# Mutating a minibinder against a DUF1330 domain

The starting design is an 87-residue minibinder that lays its third strand along a strand of its target, a DUF1330 domain-containing protein from Cytophagales. No binder here has been made or tested, and both the structures and the binding effects are computed.

Target sequence: MPPTQVYYTLLVYIREGQESIYQDYENKVLPLLPKYKGKLELRLKNSITSPNHPDEIHVVSFPTIADFEAYRNDPKRLSLARLFEASVAKAVLIQGIKVDSESSG

Starting binder: MRLPPYIEYIVLTDSGYVEVYHRFENEWEFASYNAREEDGNIYVKLFDGSELKIKRDGDNYTAYDSNGEELVAKLPDEADDFYYAFL

Here is the predicted structure of the unmutated complex.
Amino acid sequence: MPPTQVYYTLLVYIREGQESIYQDYENKVLPLLPKYKGKLELRLKNSITSPNHPDEIHVVSFPTIADFEAYRNDPKRLSLARLFEASVAKAVLIQGIKVDSESSG
Amino acid sequence: MRLPPYIEYIVLTDSGYVEVYHRFENEWEFASYNAREEDGNIYVKLFDGSELKIKRDGDNYTAYDSNGEELVAKLPDEADDFYYAFL
Repeated sequence: MPPTQVYYTLLVYIREGQESIYQDYENKVLPLLPKYKGKLELRLKNSITSPNHPDEIHVVSFPTIADFEAYRNDPKRLSLARLFEASVAKAVLIQGIKVDSESSG
Repeated sequence: MRLPPYIEYIVLTDSGYVEVYHRFENEWEFASYNAREEDGNIYVKLFDGSELKIKRDGDNYTAYDSNGEELVAKLPDEADDFYYAFL
């Protein structure tokens, strides 16, 4: 169904001591989302530091997978890859769709 | 039927970390691990408790998962395209 948006959930595990580099990376790449019709739906930070849980969780949406791929291939985003590698120890990306949680009850 | 997660490839970085890229259907995983070196072999203990073995023979290397299956191993310049697979 072409009108169904695609959603990407990113679980990020930040390297010890590298929070500021990670924030620098995201502050530079997340503003690129609208250029590709992307939207940052949610950005959560874990209130407790734990090596077994992500430090940040992002949910972003795009109208199509092709829009997401265009965002990932953005030359400015790619030029910042060293900041990602320096700051991120682990990341999990999950592609999905939104299930409406609103109810009239 | 869903396919089980598998290691798509690993990257032997210049900094001494080993990066492991898992793939299955709608999920991609990147993780960077410290490596233990013993008798010229490199060992990486993954978060799930399994262990990878990387054998070095001169300028060549061969990597194996915990079942003895050979893995695709890349140098950093060979892996540049893949790291952009994440946000």

Binder Asn26, Trp28, Phe30 and Ser32 form backbone hydrogen bonds with target Gln95, Leu93, Ala91 and Ala89, respectively. At the binder's C-terminal tail, Phe86 and Leu87 settle into a hydrophobic pocket that includes target Leu10, Val60, Tyr71, Phe84 and Leu93.

Each design mutates the best binder so far, called the parent sequence, and is compared with it. Residues in headings belong to the binder.

## Design 1: aspartate in place of Tyr17, leucine in place of Phe47, isoleucine in place of Tyr83, leucine in place of Ala85

Binder Tyr17 grazes target Arg15, Phe47 rests on target Lys90, Tyr83 has no steady partner, and Ala85 brushes target Arg72 and Leu93. Predicted binding is greatly weakened relative to the parent sequence. No reliable pose emerges, so none of the four mutations can be singled out.

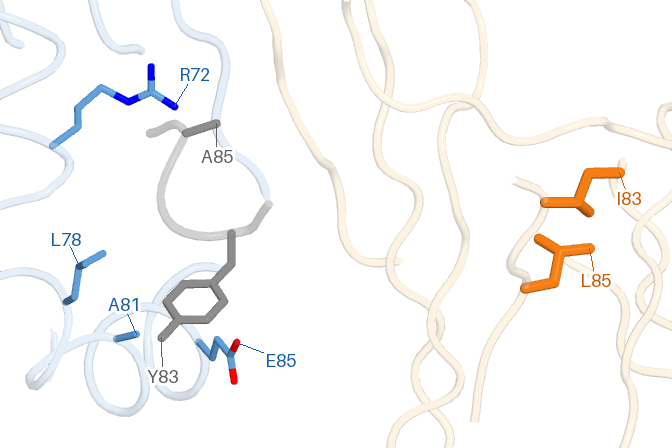
Leucine in place of Ala85 and isoleucine in place of Tyr83, overlaid on the parent pose near target Arg72, Leu78, Ala81 and Glu85, with old side chains gray, new ones orange and target residues blue. Throughout, dashed lines are the polar contacts of just the one model drawn; the description keeps to bonds found in a majority of the models.

## Design 2: arginine in place of Tyr17, tyrosine in place of Phe30

Binder Tyr17 only skims target Arg15, while Phe30 lies against target Phe84, Val88, Ala89 and Lys90. Against the parent sequence, this pair likely wins on binding, and both mutations are carried forward.

Binder Arg17 forms a salt bridge with target Glu85, though it also lies against the like-charged target Arg15. Binder Tyr30 keeps an aromatic ring on much the same patch, and binder Ser15 gains a hydrogen bond to target Glu85. Engaging that carboxylate plausibly helps, but the two mutations cannot be separated.

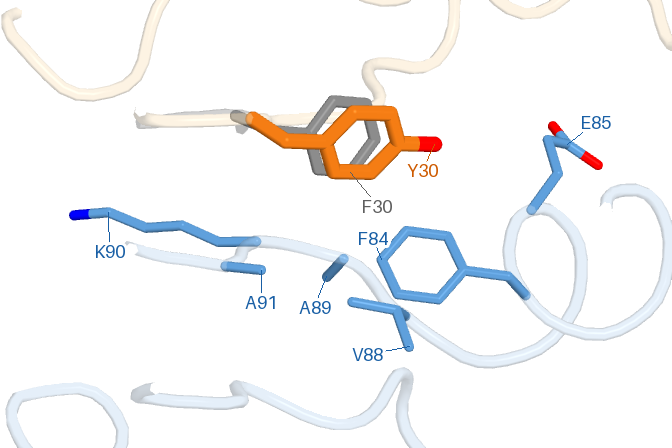
Tyrosine in place of Phe30, beside target Phe84, Val88, Lys90 and Ala91.

## Design 3: glutamate in place of Ala85

Binder Ala85, in the tail, makes only a glancing contact with target Arg72. This mutation sharply weakens predicted affinity. The complex has no dependable pose, perhaps because a longer, charged side chain cannot fit where the tail meets the target's helices.

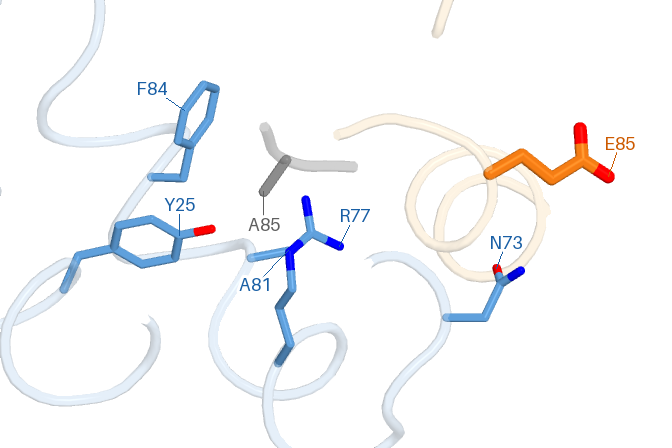
Glutamate in place of Ala85, overlaid on the parent pose near target Tyr25, Arg77, Ala81 and Phe84.

## Design 4: aspartate in place of Ser15

Binder Ser15 hydrogen-bonds to target Glu85. With aspartate in place, the binder is predicted to underperform the parent sequence. The new residue holds no steady contact, probably because a hydrogen-bond donor has become a carboxylate that repels the target's own.

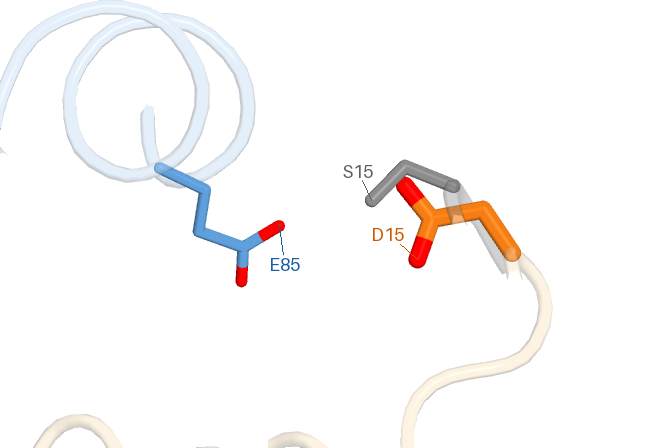
Aspartate in place of Ser15, with target Glu85.

## Design 5: aspartate in place of Trp28, tyrosine in place of Leu87

Binder Trp28 covers target Leu93 and Gln95, and Leu87 nestles among target Leu10, Val60, Phe68 and Tyr71. In the prediction, this mutant looks like a large step backward, with no convincing pose. Aspartate offers little nonpolar surface and favors strands poorly, while tyrosine may crowd the pocket. Either could contribute.

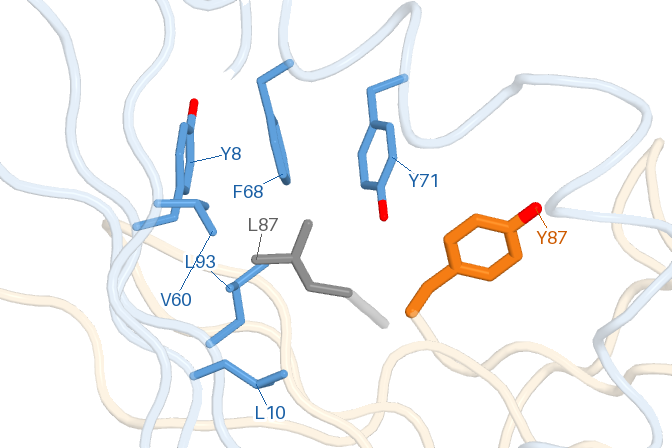
Tyrosine in place of Leu87, overlaid on the parent pose among target Leu10, Val60, Phe68 and Tyr71.

## Design 6: lysine in place of Asn26, glutamine in place of Glu27, proline in place of Glu29, methionine in place of Phe86

Binder Asn26 hydrogen-bonds to target Gln95, Glu27 touches target Val92 and Ile94, and Glu29 touches target Val92. Binder Phe86 contacts target Leu10, Phe84, Ala91 and Leu93. Computed binding is much weaker than for the parent sequence, and the pose is unresolved. Proline is one suspect among the four, since it lacks a backbone NH and tends to disrupt strands.

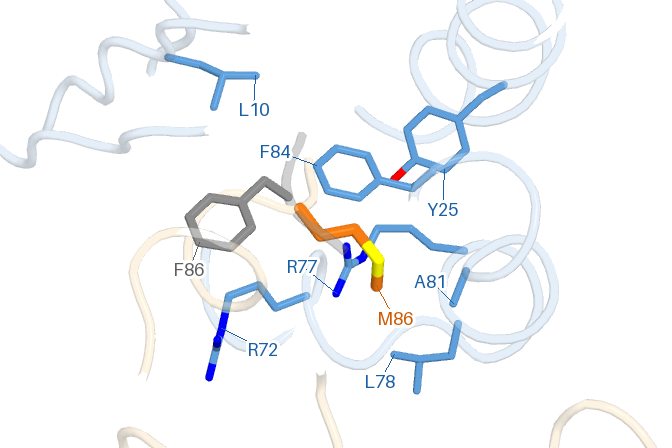
Methionine in place of Phe86, near target Leu10, Arg77 and Phe84.

## Design 7: aspartate in place of Ser15, glutamine in place of Tyr30, glutamate in place of Asp80 and of Asp81

Binder Ser15 bonds to target Glu85, and Tyr30 covers target Phe84, Val88, Lys90 and Ala91. Neither aspartate has a lasting target contact. Against the parent sequence, this design likely loses heavily on binding and yields no trustworthy pose. Aspartate at 15 is already unfavorable alone, and removing the ring at 30 may compound the loss.

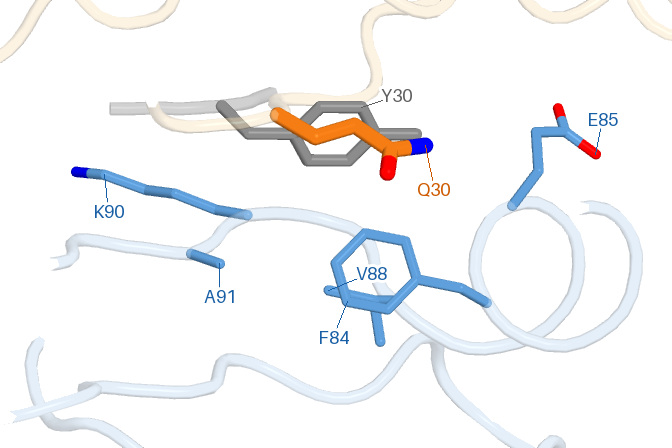
Glutamine in place of Tyr30, overlaid on the parent pose beside target Phe84, Val88, Lys90 and Ala91.

## Design 8: isoleucine in place of Glu27

Binder Glu27 lies across target Val92 and Ile94. This mutation improves predicted affinity and joins the parent sequence.

Binder Ile27 contacts just target Ile94, and binder Ser32 picks up a hydrogen bond to target Glu85. The likely lesson is that a nonpolar, beta-branched residue suits both the strand and its hydrophobic neighbor better than a carboxylate does.

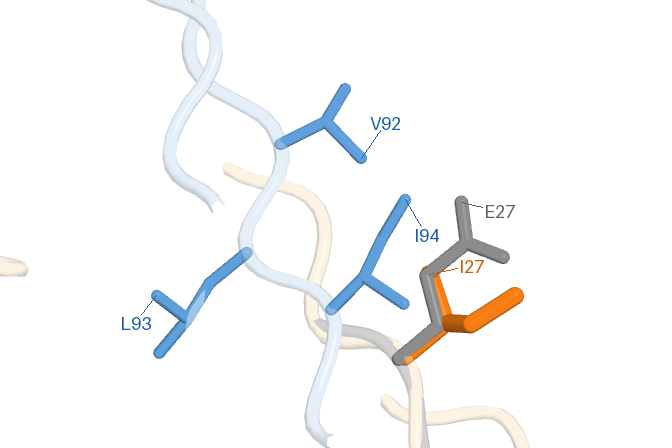
Isoleucine in place of Glu27, beside target Val92, Leu93 and Ile94.

## Design 9: tryptophan in place of Ile27

Binder Ile27 sits against target Ile94. With tryptophan in place, the modelled binder appears to fall short of the parent sequence. The ring reaches the same partner and no other, suggesting that compact shape matters more here than hydrophobic bulk. Binder Glu19 also comes close to the like-charged target Glu85.

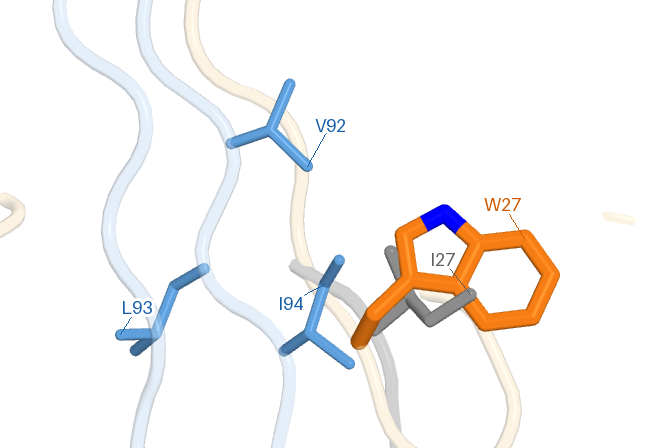
Tryptophan in place of Ile27, beside target Val92, Leu93 and Ile94.

## Design 10: histidine in place of Ser15, tyrosine in place of Leu87

Binder Ser15 bonds to target Glu85, and Leu87 contacts target Leu10, Val60 and Tyr71. The mutant looks like a step backward in predicted binding.

Binder His15 preserves the hydrogen bond. Binder Tyr87 trades target Tyr71 for Leu93 and makes backbone hydrogen bonds to target Tyr25 and Arg77, while binder Glu19 again approaches target Glu85. These contacts do not clearly explain the loss.

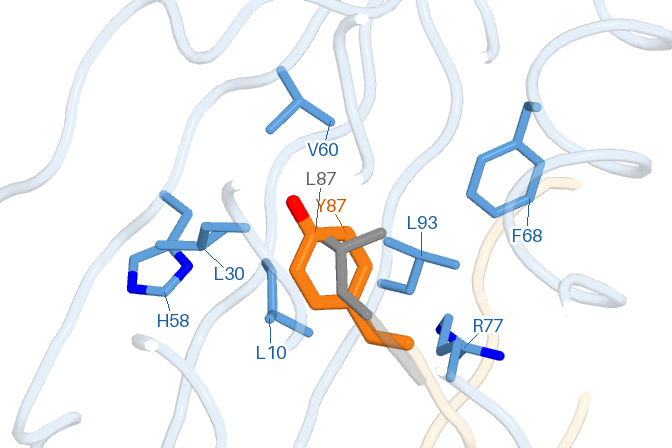
Tyrosine in place of Leu87, among target Leu10, Val60, Arg77 and Leu93.

## Design 11: proline in place of Ala31, phenylalanine in place of Tyr83

Binder Ala31 lightly touches target Ala89 and Lys90, and Tyr83 has no consistent contact. Predicted binding is severely weakened relative to the parent sequence, with no settled pose. Proline between the pairing residues 30 and 32 could distort the binder strand, though its effect is not isolated.

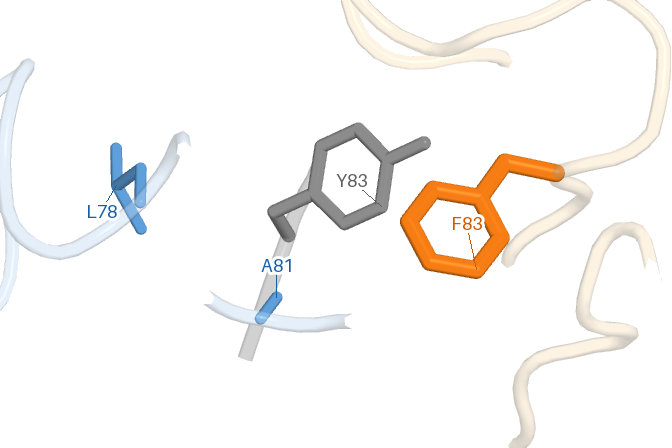
Phenylalanine in place of Tyr83, overlaid on the parent pose near target Leu78 and Ala81.

## Design 12: lysine in place of Ala31

Binder Ala31 just reaches target Ala89 and Lys90. Against the parent sequence, lysine likely loses on binding. It lies along target Lys90, and binder Ser32 loses its hydrogen bond to target Glu85. Bringing two positive side chains together may offset the added packing.

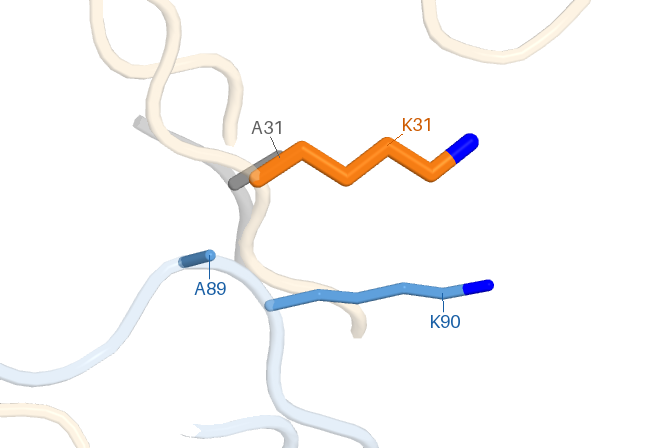
Lysine in place of Ala31, beside target Ala89 and Lys90.

## Design 13: serine in place of Glu19, lysine in place of Asn60, glycine in place of Asp80, leucine in place of Phe86

Binder Glu19 presses against target Glu85, and Phe86 against target Phe84 and Leu93. Binder Asn60 and Asp80 have no steady partners. Together these mutations improve predicted affinity, and all four are carried forward.

Binder Ser19 only grazes target Glu85, while Lys60 and Gly80 stay clear of the target. Binder Leu86 contacts target Ala91 and Val92, and its backbone bonds to target Arg72 and Arg77. Binder Tyr83 now reaches target Arg82 and Glu85, and binder Trp28 reaches target Tyr8. Relieved charge repulsion and a reseated tail are both plausible causes.

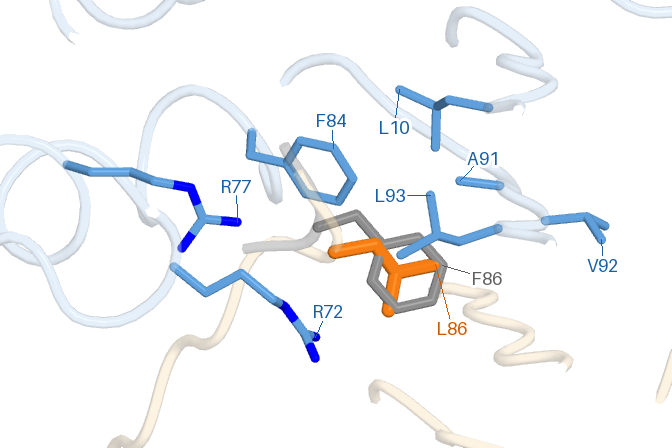
Leucine in place of Phe86, among target Arg72, Arg77, Ala91 and Val92.

## Design 14: threonine in place of Ser19

Binder Ser19 is in slight contact with target Glu85. With threonine in place, the binder is expected to underperform the parent sequence. The local contact stays slight, but binder Trp28, Tyr84 and Leu87 lose contacts with target Tyr8, Leu78 and Tyr25, respectively. Why one methyl group should do this is unclear.

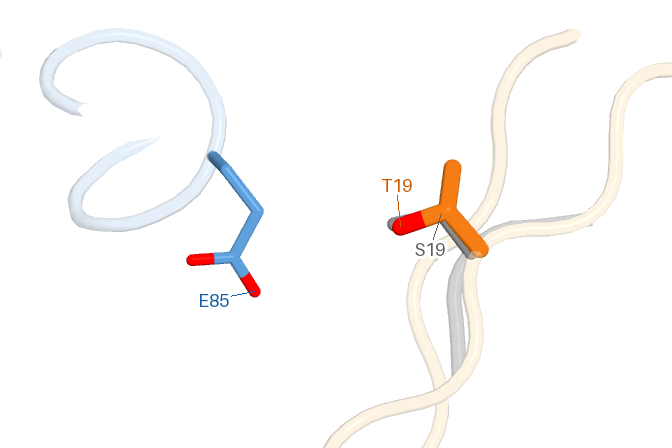
Threonine in place of Ser19, with target Glu85.

## Design 15: valine in place of Phe47

Binder Phe47 leans on target Lys90. In predicted binding the mutant looks about even with the parent sequence, which keeps its phenylalanine. Valine makes no steady target contact, so this packing probably contributes little.

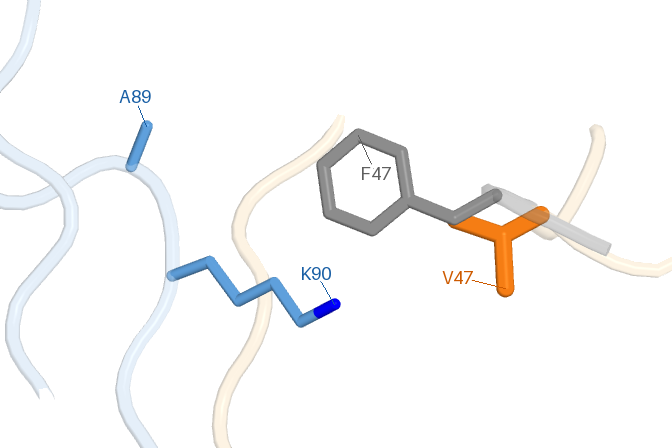
Valine in place of Phe47, near target Ala89 and Lys90.

## Design 16: arginine in place of Ser15, valine in place of Ser32, alanine in place of Tyr83, phenylalanine in place of Ala85

Both binder serines bond to target Glu85. Binder Tyr83 contacts target Ala81, Arg82 and Glu85, and Ala85 fits against target Tyr25 and Phe84. Computed binding falls far below that of the parent sequence, and no credible pose remains. Lost hydroxyl groups and crowding at 85 are possible causes that this design cannot separate.

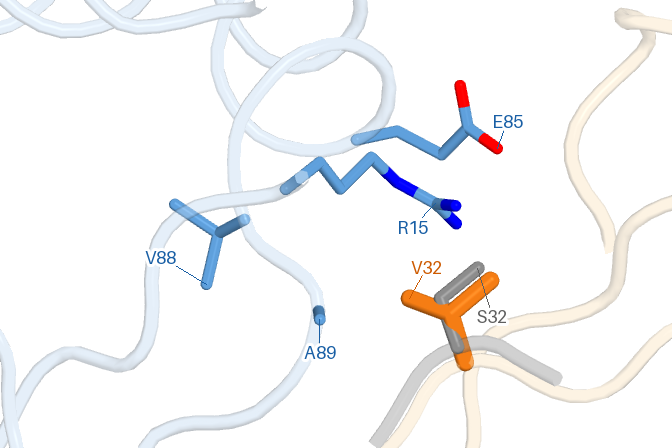
Valine in place of Ser32, near target Arg15, Glu85, Val88 and Ala89.

## Design 17: valine in place of Ser15 and of Glu29, isoleucine in place of Tyr30, aspartate in place of Tyr84

Binder Ser15 bonds to target Glu85, Glu29 touches target Val92, and Tyr30 covers the patch around target Phe84. Binder Tyr84 rests on target Arg72 and Leu78. Against the parent sequence, this design likely loses by a wide margin.

Binder Val29 keeps its contact, and Asp84 forms salt bridges with target Arg72 and Arg77. However, binder Ile30 retains only its backbone bond, and neither Val15 nor Ser32 bonds to target Glu85. The new charge pairs apparently cannot repay the combined losses.

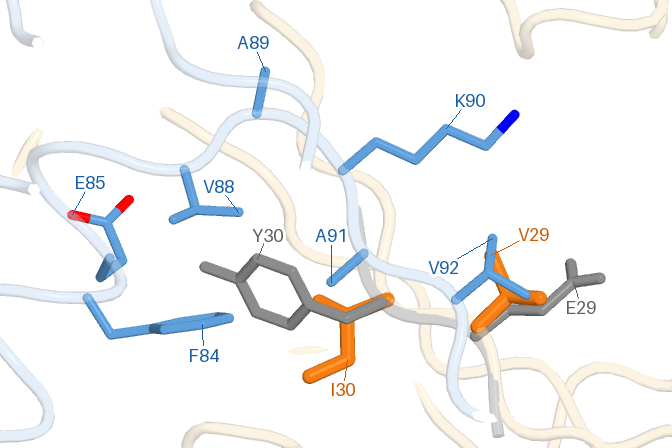
Isoleucine in place of Tyr30 and valine in place of Glu29, near target Phe84, Val88, Lys90, Ala91 and Val92.

## Design 18: arginine in place of Ser15, phenylalanine in place of Arg17, lysine in place of Asn26, phenylalanine in place of Leu86

Binder Ser15 and Arg17 hold target Glu85, Asn26 bonds to target Gln95, and Leu86 contacts target Ala91 and Val92. These mutations greatly weaken predicted affinity, leaving the pose uncertain. Removing two partners of target Glu85 may matter, but no single mutation can be blamed.

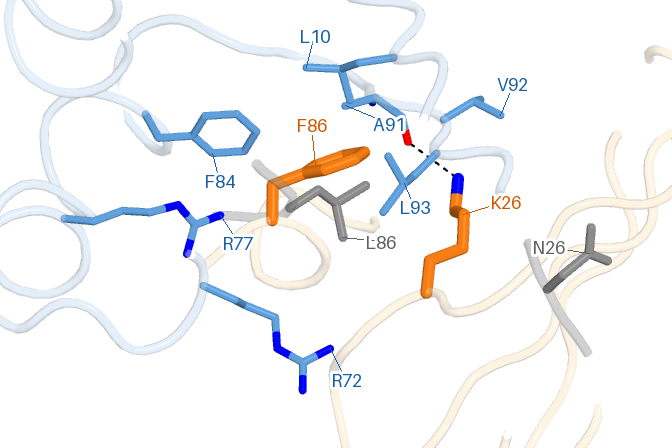
Phenylalanine in place of Leu86 and lysine in place of Asn26, shown with target Arg72, Arg77, Ala91 and Val92.

## Design 19: glutamate in place of Arg17, tryptophan in place of Tyr83

Binder Arg17 pairs with target Glu85 beside target Arg15. Binder Tyr83 lies on target Ala81, Arg82 and Glu85, hydrogen-bonding to that arginine. With both mutations in place, the binder is predicted to trail the parent sequence badly.

Binder Glu17 switches its salt bridge to target Arg15, Trp83 touches only target Ala81, and Ser32 lets go of target Glu85. The new bridge seems a poor exchange for the network around that glutamate.

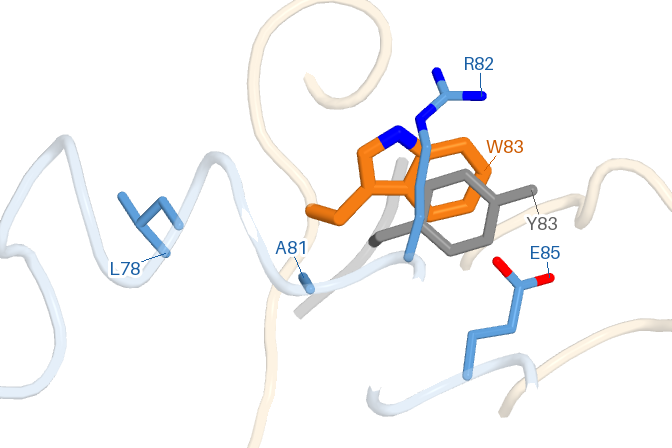
Tryptophan in place of Tyr83, near target Leu78, Ala81, Arg82 and Glu85.

## The resulting binder

Design 13 is the best overall, with a confidently modelled interface and far better predicted binding than the start. It carries Arg17, Ser19, Ile27, Tyr30, Lys60, Gly80 and Leu86.

Final binder: MRLPPYIEYIVLTDSGRVSVYHRFENIWEYASYNAREEDGNIYVKLFDGSELKIKRDGDKYTAYDSNGEELVAKLPDEAGDFYYALL

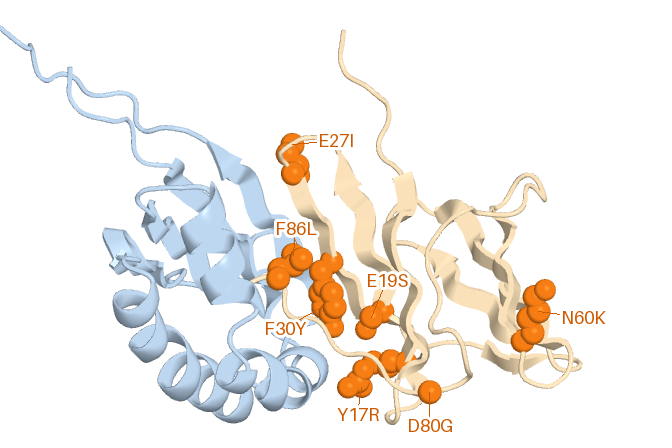
The whole final complex, with the target pale blue, the binder pale orange and side chains that differ from the start as orange spheres.

## What this target wants

The predictions favor an unbroken binder strand from 26 to 32, paired with target residues 89 to 95. Along it they favor compact, nonpolar isoleucine at 27 against target Ile94, and aromatic rings at 28 and 30 over target Leu93 and Phe84. Alanine is preferred to lysine at 31, and both designs with proline in this strand fare very poorly.

Target Glu85 is best served by donors and positive charge, supplied by binder Ser15, Arg17 and Ser32, with a small serine at 19. Acidic binder residues near it are disfavored.

In the binder's tail, the predictions favor tyrosines at 83 and 84 against target Arg82 and Arg72, alanine at 85, and leucines at 86 and 87 for the hydrophobic pocket. Most of these preferences rest on combined mutations, so they are less certain than those isolated at 15, 19, 27, 31 and 85. Binder position 47 appears tolerant, whereas every larger side chain tried at 85 accompanies a steep fall in predicted binding.